Designing a minibinder against a clostridial DUF402 protein

The target is a DUF402 domain-containing protein from Clostridia. Its binding site combines strands and loops rich in aromatic side chains with several charged patches.

Target sequence: MKNTVIDFVQMTETVDKDGRKHEYLIDDMQVYESYLHYKRNYVNHPYHKSIEYHLFPEENIGVYVLTQYQNLNIDKAEIYKYYVDMVSVTKSSQKWTVKDLYLDFIIKCDGKHYVVDVDEFNDAIKSAEMNSEDISCALSGLDNILKGYYKSFDINEFINSLIKKYSMEESKIFNSMRRLNYGT

Starting sequence of the 70-residue binder: RKMSVEEQLAELDKALKNGTPEFVEAFREYLREFSKKHNGIDSDDADLSDLTEEQLREFLDEFFDKYGFP

Here is the predicted structure of the unmutated complex.
């Protein structure tokens, strides 16, 4: 089970996979009532330099936009470019908790797209790890990303349409300050 | 999807061969610290073959989680 906590006060993302926790520093963040956006470096990933993340709780999706290092010697078919989680979000005044609902949609650097981890999703249903609301959220997220992407086969057009819908100024909760290094 | 140890080793080998020098150094540093913690071995020549099967699985799970492997 994977859960992520995005903390506005600390400007961190903490990923918990089966009790193994890892914390990452966020460079820039903007939060609206129904949209969260951040940028950070990918810590020591072999292929990805940085992450831009778009979280849409009402759509039940979180979209990682992955920037690669230059001059990689690996086939583009092996490298993710967009990674879309199906999620449910619990909000508080200082943080959002993002529950990973197993289903994923990916686009690789060669342009091909895939729905993945359907077997893990089915196993989680059979083991009763997900309640009916979780299952509904996951299927809603999948429906939203498939319909949105298949409209034009341009994921950036879809992402931009959601940003336009959910980034209204009156719904703004938080604007980031760039994190300063502490004693390094 | 939970990968087998064999699948994780194949992905790791591909990443070590094709990834950045910074990634390779991060792997070597993590392996040195893991070996020191679990086996008391403080060696610049730490190797995956020094680990038991259980230790190898734990190392791969922790390393893949920490460095954001899918």
């Amino acid at each position: 089970m994977k859960n992520t906590v995005i903390d506005f006060v600390q400007m961190t993302e903490t990923v918990d996979k089966d009790g193994r926790k890892h914390e990452y520093l966020i460079d820039d963040m903007q939060v609206y009532e129904s949209y969260l956006h951040y940028k950070r470096n990918y810590v020591n990933h072999p292929y990805h330099k940085s992450i831009e993340y778009h979280l849409f709780p009402e759509e039940n999706i979180g979209v990682y936009v992955l920037t690669q290092y230059q001059n990689l010697n690996i086939d583009k078919a092996e490298i993710y470019k967009y990674y879309v989680d199906m999620v449910s979000v619990t909000k508080s005044s200082q943080k959002w908790t993002v529950k990973d609902l197993y289903l994923d949609f990916i686009i690789k650097c060669d342009g091909k797209h895939y729905v993945v981890d359907v077997d893990e999703f089915n196993d989680a249903i059979k083991s009763a790890e997900m309640n009916s609301e979780d299952i509904s959220c996951a299927l809603s997220g999948l429906d939203n990303i498939l319909k949105g992407y298949y409209k034009s086969f341009d994921i950036n057009e879809f992402i931009n349409s959601l940003i336009k819908k959910y980034s209204m100024e009156e719904s703004k909760i938080f604007n980031s300050m760039r994190r300063l290094n502490y004693g390094t | 999807r939970k990968m087998s140890v064999e699948e994780q080793l194949a992905e790791l080998d591909k990443a070590l061969k094709n990834g950045t020098p910074e990634f390779v150094e991060a792997f070597r540093e993590y392996l040195r610290e893991f070996s020191k913690k679990h086996n008391g071995i403080d060696s610049d020549d730490a190797d995956l073959s020094d680990l038991t099967e259980e230790q190898l699985r734990e190392f791969l799970d922790e390393f893949f989680d920490k460095y954001g492997f899918p």

On the target, Lys17, Arg20 and His22 face the binder's third helix, while the loops carrying Pro46 and Ile74 meet its first two helices. All structures and binding outcomes here come from computation, not experiment. Each round mutates the template, meaning the best design so far, and mutated positions always belong to the binder.

Is the variant with Ala15 to His and Lys66 to Glu expected to keep, gain or lose binding? It is likely to keep it. His15, in the first helix, adds packing and a hydrogen bond with target Tyr47, and Glu66, in the third, hydrogen bonds to target His22. Binder Asp65 loses its backbone hydrogen bond to target Tyr24, possibly offsetting these gains. The template stays.

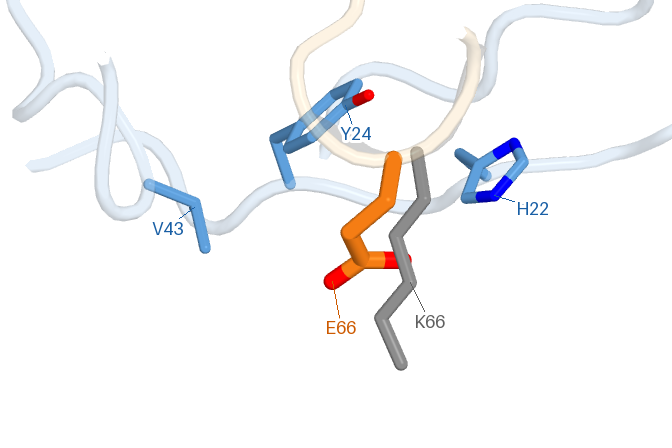
Lys66 to Glu near target His22, Tyr24 and Val43, with the old side chain gray, the new one orange and target residues blue. Only one of the repeated predictions is pictured each time, with dashes for its possible hydrogen bonds; only those that persist from model to model count as bonds in the text.

Is weaker binding expected from Glu62 to Asp? No, better binding is predicted. This third-helix residue still rests against target Arg20 and now hydrogen bonds to target His22, perhaps because the shorter acid is better placed. Although binder Gly68 loses a backbone hydrogen bond to target Tyr42, Asp62 joins the template.

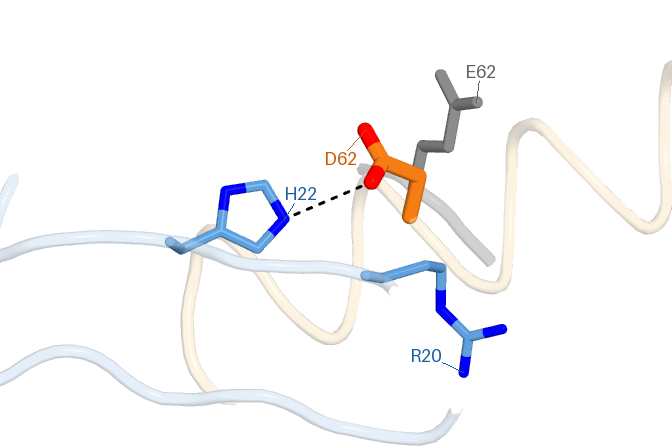
Glu62 to Asp beside target Arg20 and His22.

Do Ala15 to Arg and Asp61 to Glu strengthen the binder's modelled hold? No, predicted binding gets far weaker, and both are dropped. Arg15 lies against target Pro46 and Tyr47 but lacks alanine's backbone hydrogen bond to the latter. Glu61, in the third helix, forms a salt bridge with target Arg20, while binder Phe69 moves off target Pro46. Either mutation could be responsible.

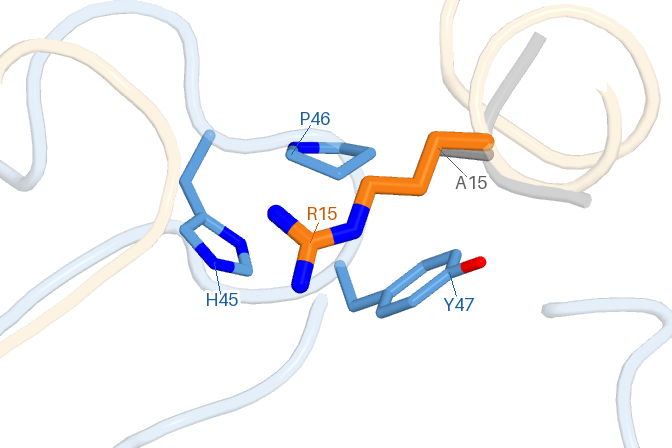
Ala15 to Arg beside target His45, Pro46 and Tyr47.

Does the variant with Asp61 to Glu and Asp65 to Glu show enhanced computed affinity? No, its predicted affinity is diminished, so the template stands. Both longer acids pair with target Arg20, but position 65 gives up its salt bridge to target Lys17. Gathering charge around one arginine may be a poor trade.

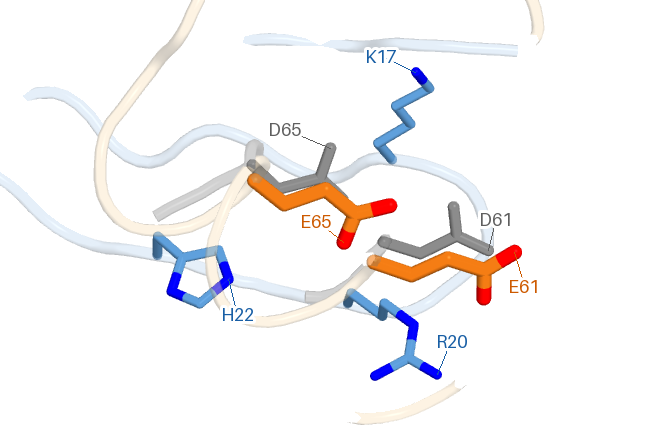
Asp61 to Glu and Asp65 to Glu near target Lys17, Arg20 and His22.

Is Lys66 to Asn with Pro70 to Thr predicted to keep, gain or lose binding? The pair is likely to keep it. Asn66 gains a hydrogen bond to target His22 but loses the backbone bond to target Tyr24. At the binder's tail, proline only grazes target Tyr80 and threonine finds no lasting partner, so little seems to be sacrificed. Neither is adopted.

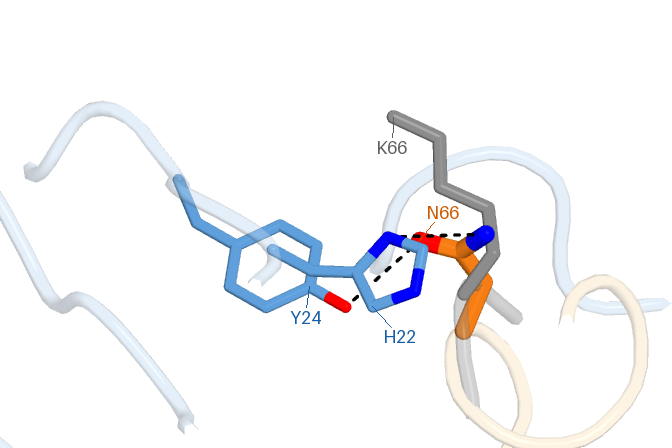
Lys66 to Asn beside target His22 and Tyr24.

Is the Ala26 to Pro variant expected to bind less well than the template? Yes, much weaker binding is expected, and alanine stays. Both residues touch target Asn44, so the contacts do not explain the drop. Proline lacks a backbone amide hydrogen and may distort the binder's second helix, where it sits.

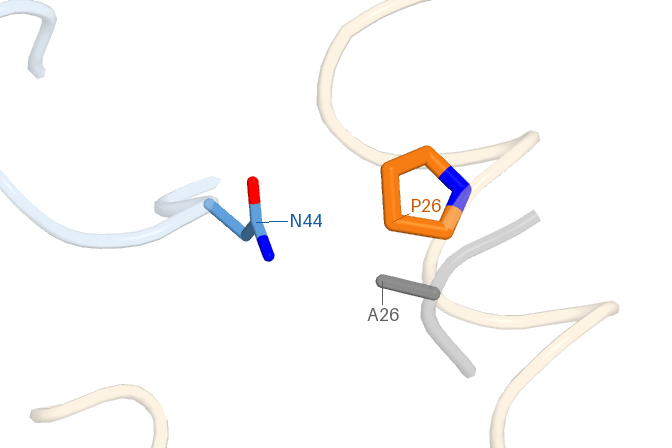
Ala26 to Pro beside target Asn44.

Do Tyr30 to Gln and Lys66 to Trp tighten the binder's predicted grip? No, modelled binding stays roughly where it was. Trp66 spreads from target His22 onto Tyr24 and Val43, but second-helix position 30 loses its faint contact with that histidine, and binder Phe69 leaves target Pro46. Gains and losses may cancel, and the template is unchanged.

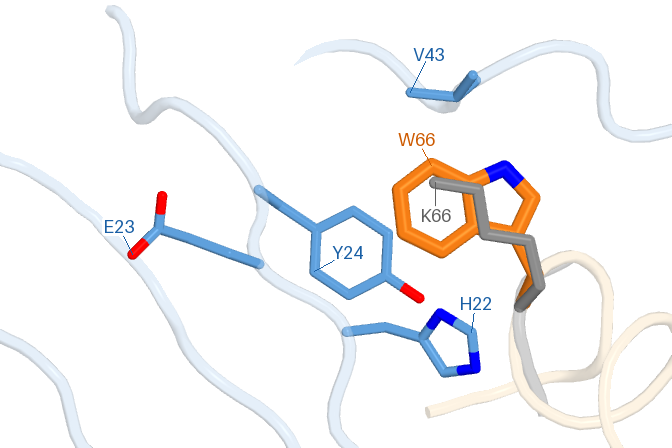
Lys66 to Trp among target His22, Glu23, Tyr24 and Val43.

Is predicted affinity enhanced by Asp65 to Phe with Phe69 to Tyr? No, computed affinity is comparable. Phe65 trades salt bridges with target Lys17 and Arg20 for broader packing across that patch, which may compensate. In the tail, Tyr69 exchanges target Pro46 for His45, His48 and Tyr80. Neither mutation is kept.

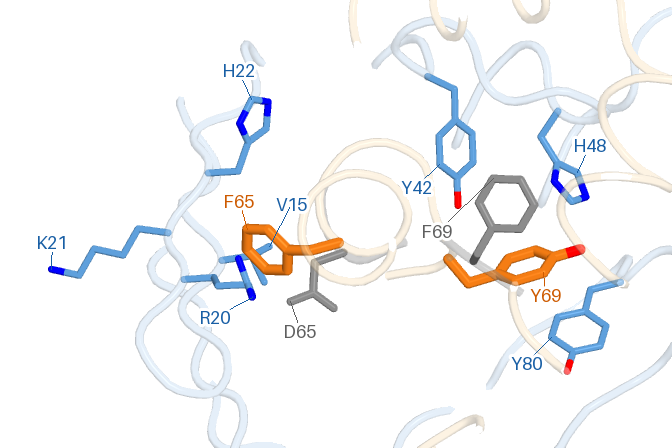
Asp65 to Phe and Phe69 to Tyr near target Arg20, His22, His48 and Tyr80.

What is expected of Lys2 to Asp with Phe23 to Trp: binding kept, gained or lost? It is likely to be kept. Trp23, in the second helix, stays on target Pro46 and hydrogen bonds to the backbone of target Asn44. The binder shifts, and its first two residues lose their backbone hydrogen bonds to target Asp117 and Glu120. This apparently even exchange leaves the template as it is.

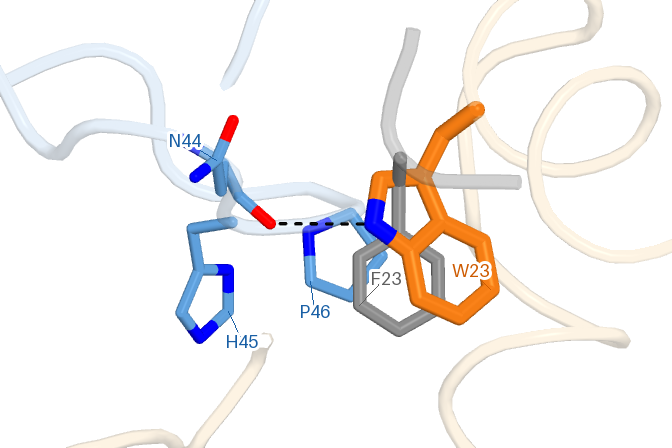
Phe23 to Trp beside target Asn44, His45 and Pro46.

Would poorer binding be expected from Asn18 to Tyr and Thr20 to Ile? No, better binding is predicted, and both enter the template. Tyr18, in the first helix, reaches target Asn73 as well as Ile74. Ile20, in the following loop, keeps target Tyr69 and adds packing and a backbone-to-backbone hydrogen bond with target Pro46. More nonpolar surface plausibly suits these loops, though this round cannot divide the credit.

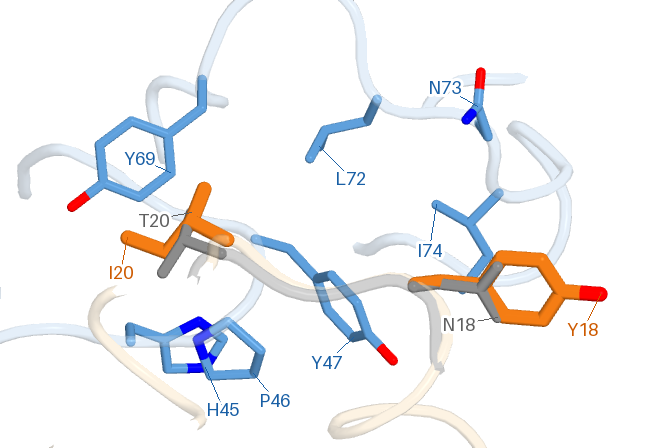
Asn18 to Tyr and Thr20 to Ile near target Pro46, Tyr69, Asn73 and Ile74.

Does Gly68 to Met strengthen the modelled hold on the target? Yes, it is predicted to, and it is carried forward. Glycine in this tail position only brushes target Tyr42 and His45, whereas methionine settles on target Pro46 in place of binder Phe69. A flexible hydrophobic chain probably fits the proline ring well.

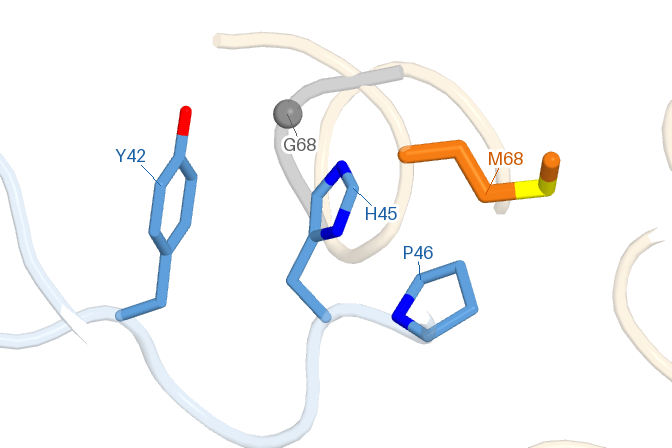
Gly68 to Met beside target Tyr42, His45 and Pro46.

Does the variant with Asp61 to Ala and Pro70 to Leu show enhanced computed affinity? Yes, predicted affinity is enhanced, and it becomes the template. Ala61 still touches target Arg20. Leu70 extends from target Tyr83 to Tyr64 and Leu66, while binder Phe69 gains target Tyr42 and Ile51. The added hydrophobic packing is a plausible cause, but neither mutation is tested alone.

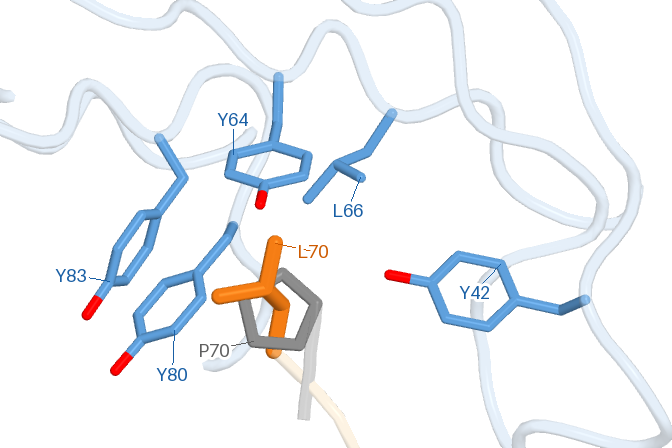
Pro70 to Leu among target Tyr42, Tyr64, Leu66, Tyr80 and Tyr83.

Are Ile20 to Thr and Leu70 to Pro expected to keep, gain or lose binding? They are likely to lose a great deal, and both are rejected. Thr20 lets go of target Pro46, and Pro70 leaves target Tyr64, Leu66 and Tyr83. The binder shifts, its Phe69 losing packing too. At least one of Ile20 and Leu70 therefore appears important.

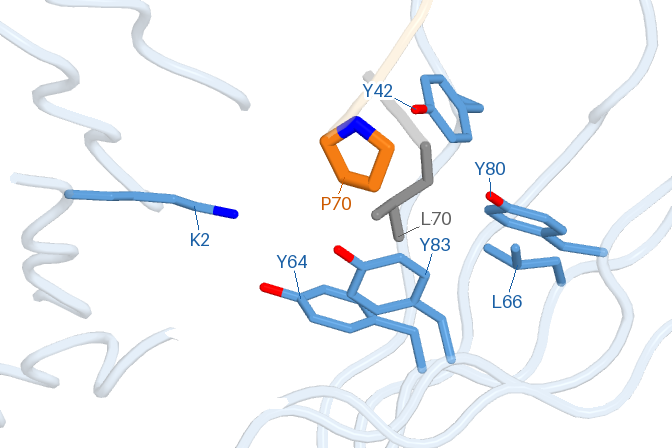
Leu70 to Pro near target Lys2, Tyr64, Leu66 and Tyr83.

Would the Met68 to Phe variant be expected to bind less well? Yes, predicted binding is weaker, so methionine remains. Both side chains contact target Pro46, but binder Phe69 loses its backbone hydrogen bond to target Tyr42. The rigid ring may push the neighboring backbone out of position.

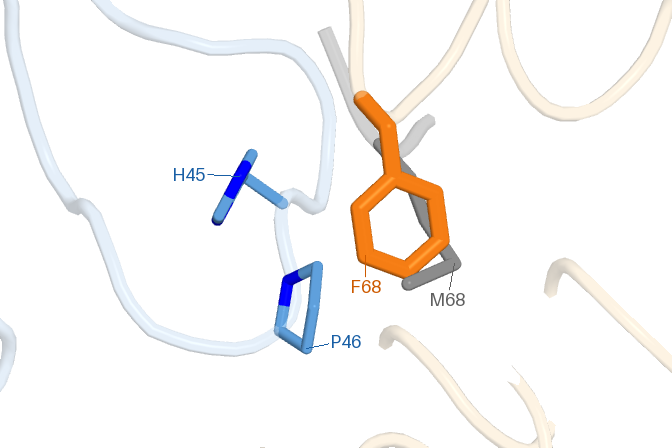
Met68 to Phe beside target His45 and Pro46.

Does Tyr18 to Glu strengthen predicted binding? No, modelled binding gets weaker, and tyrosine is retained. Glutamate keeps target Ile74 but loses Asn73, and binder Phe69 slips off target Ile51. An aromatic ring probably covers this target loop better than a charged chain does.

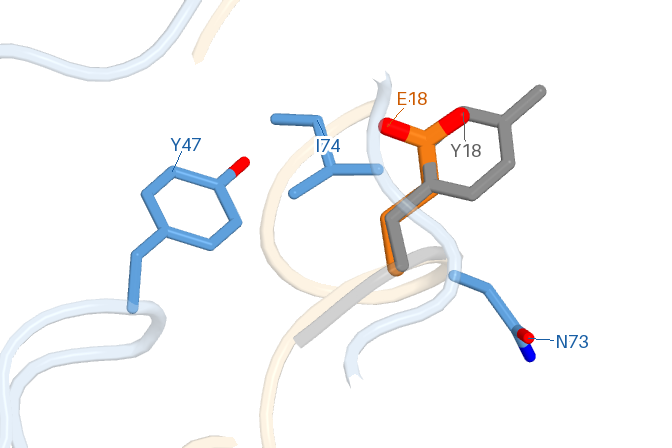
Tyr18 to Glu beside target Tyr47, Asn73 and Ile74.

Does Phe69 to Gln enhance computed affinity over the template? No, predicted affinity is comparable. Glutamine gives up packing against target Tyr42, Ile51 and Tyr64, but adds a hydrogen bond to target Arg40 and a backbone one to target His45. Polar contacts seem able to replace nonpolar ones here, and the template keeps Phe69.

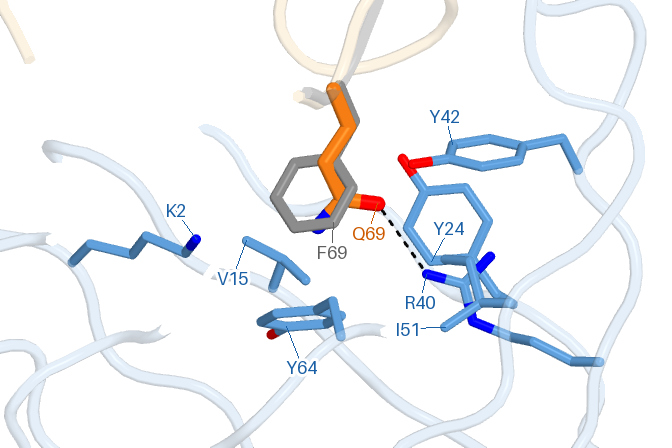
Phe69 to Gln near target Arg40, Tyr42, Ile51 and Tyr64.

The best design overall carries Asn18 to Tyr, Thr20 to Ile, Asp61 to Ala, Glu62 to Asp, Gly68 to Met and Pro70 to Leu. It is predicted to bind far better than the start, and its interface is modelled with confidence.

Final sequence: RKMSVEEQLAELDKALKYGIPEFVEAFREYLREFSKKHNGIDSDDADLSDLTEEQLREFLADFFDKYMFL

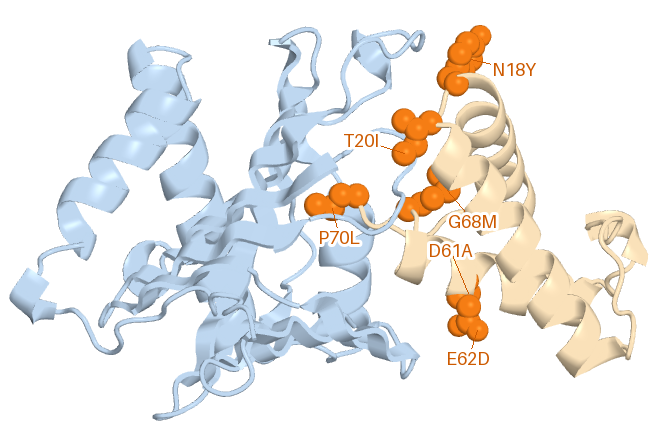
The whole final complex, with the target pale blue, the binder pale orange and side chains that differ from the start as orange spheres.

The predictions favor a binder that covers the target's nonpolar surfaces: an aromatic residue at 18 against target Asn73 and Ile74, isoleucine at 20 and flexible methionine at 68 around target Pro46, and leucine at 70 against target Tyr64, Leu66 and Tyr83. Near the basic patch, they prefer aspartate to glutamate at binder position 62, although its hydrogen bond is not evident in the final complex. Binder Asp65 bridges target Lys17 and Arg20, though a variant with phenylalanine there fares similarly. Binder positions 66 and 69 tolerate varied chemistry.

In the binder, the predictions argue against proline at helical position 26, phenylalanine at 68, glutamate at 18, and restoring Thr20 and Pro70 together. They also disfavor Glu61 combined with either Arg15 or Glu65, despite the extra salt bridge.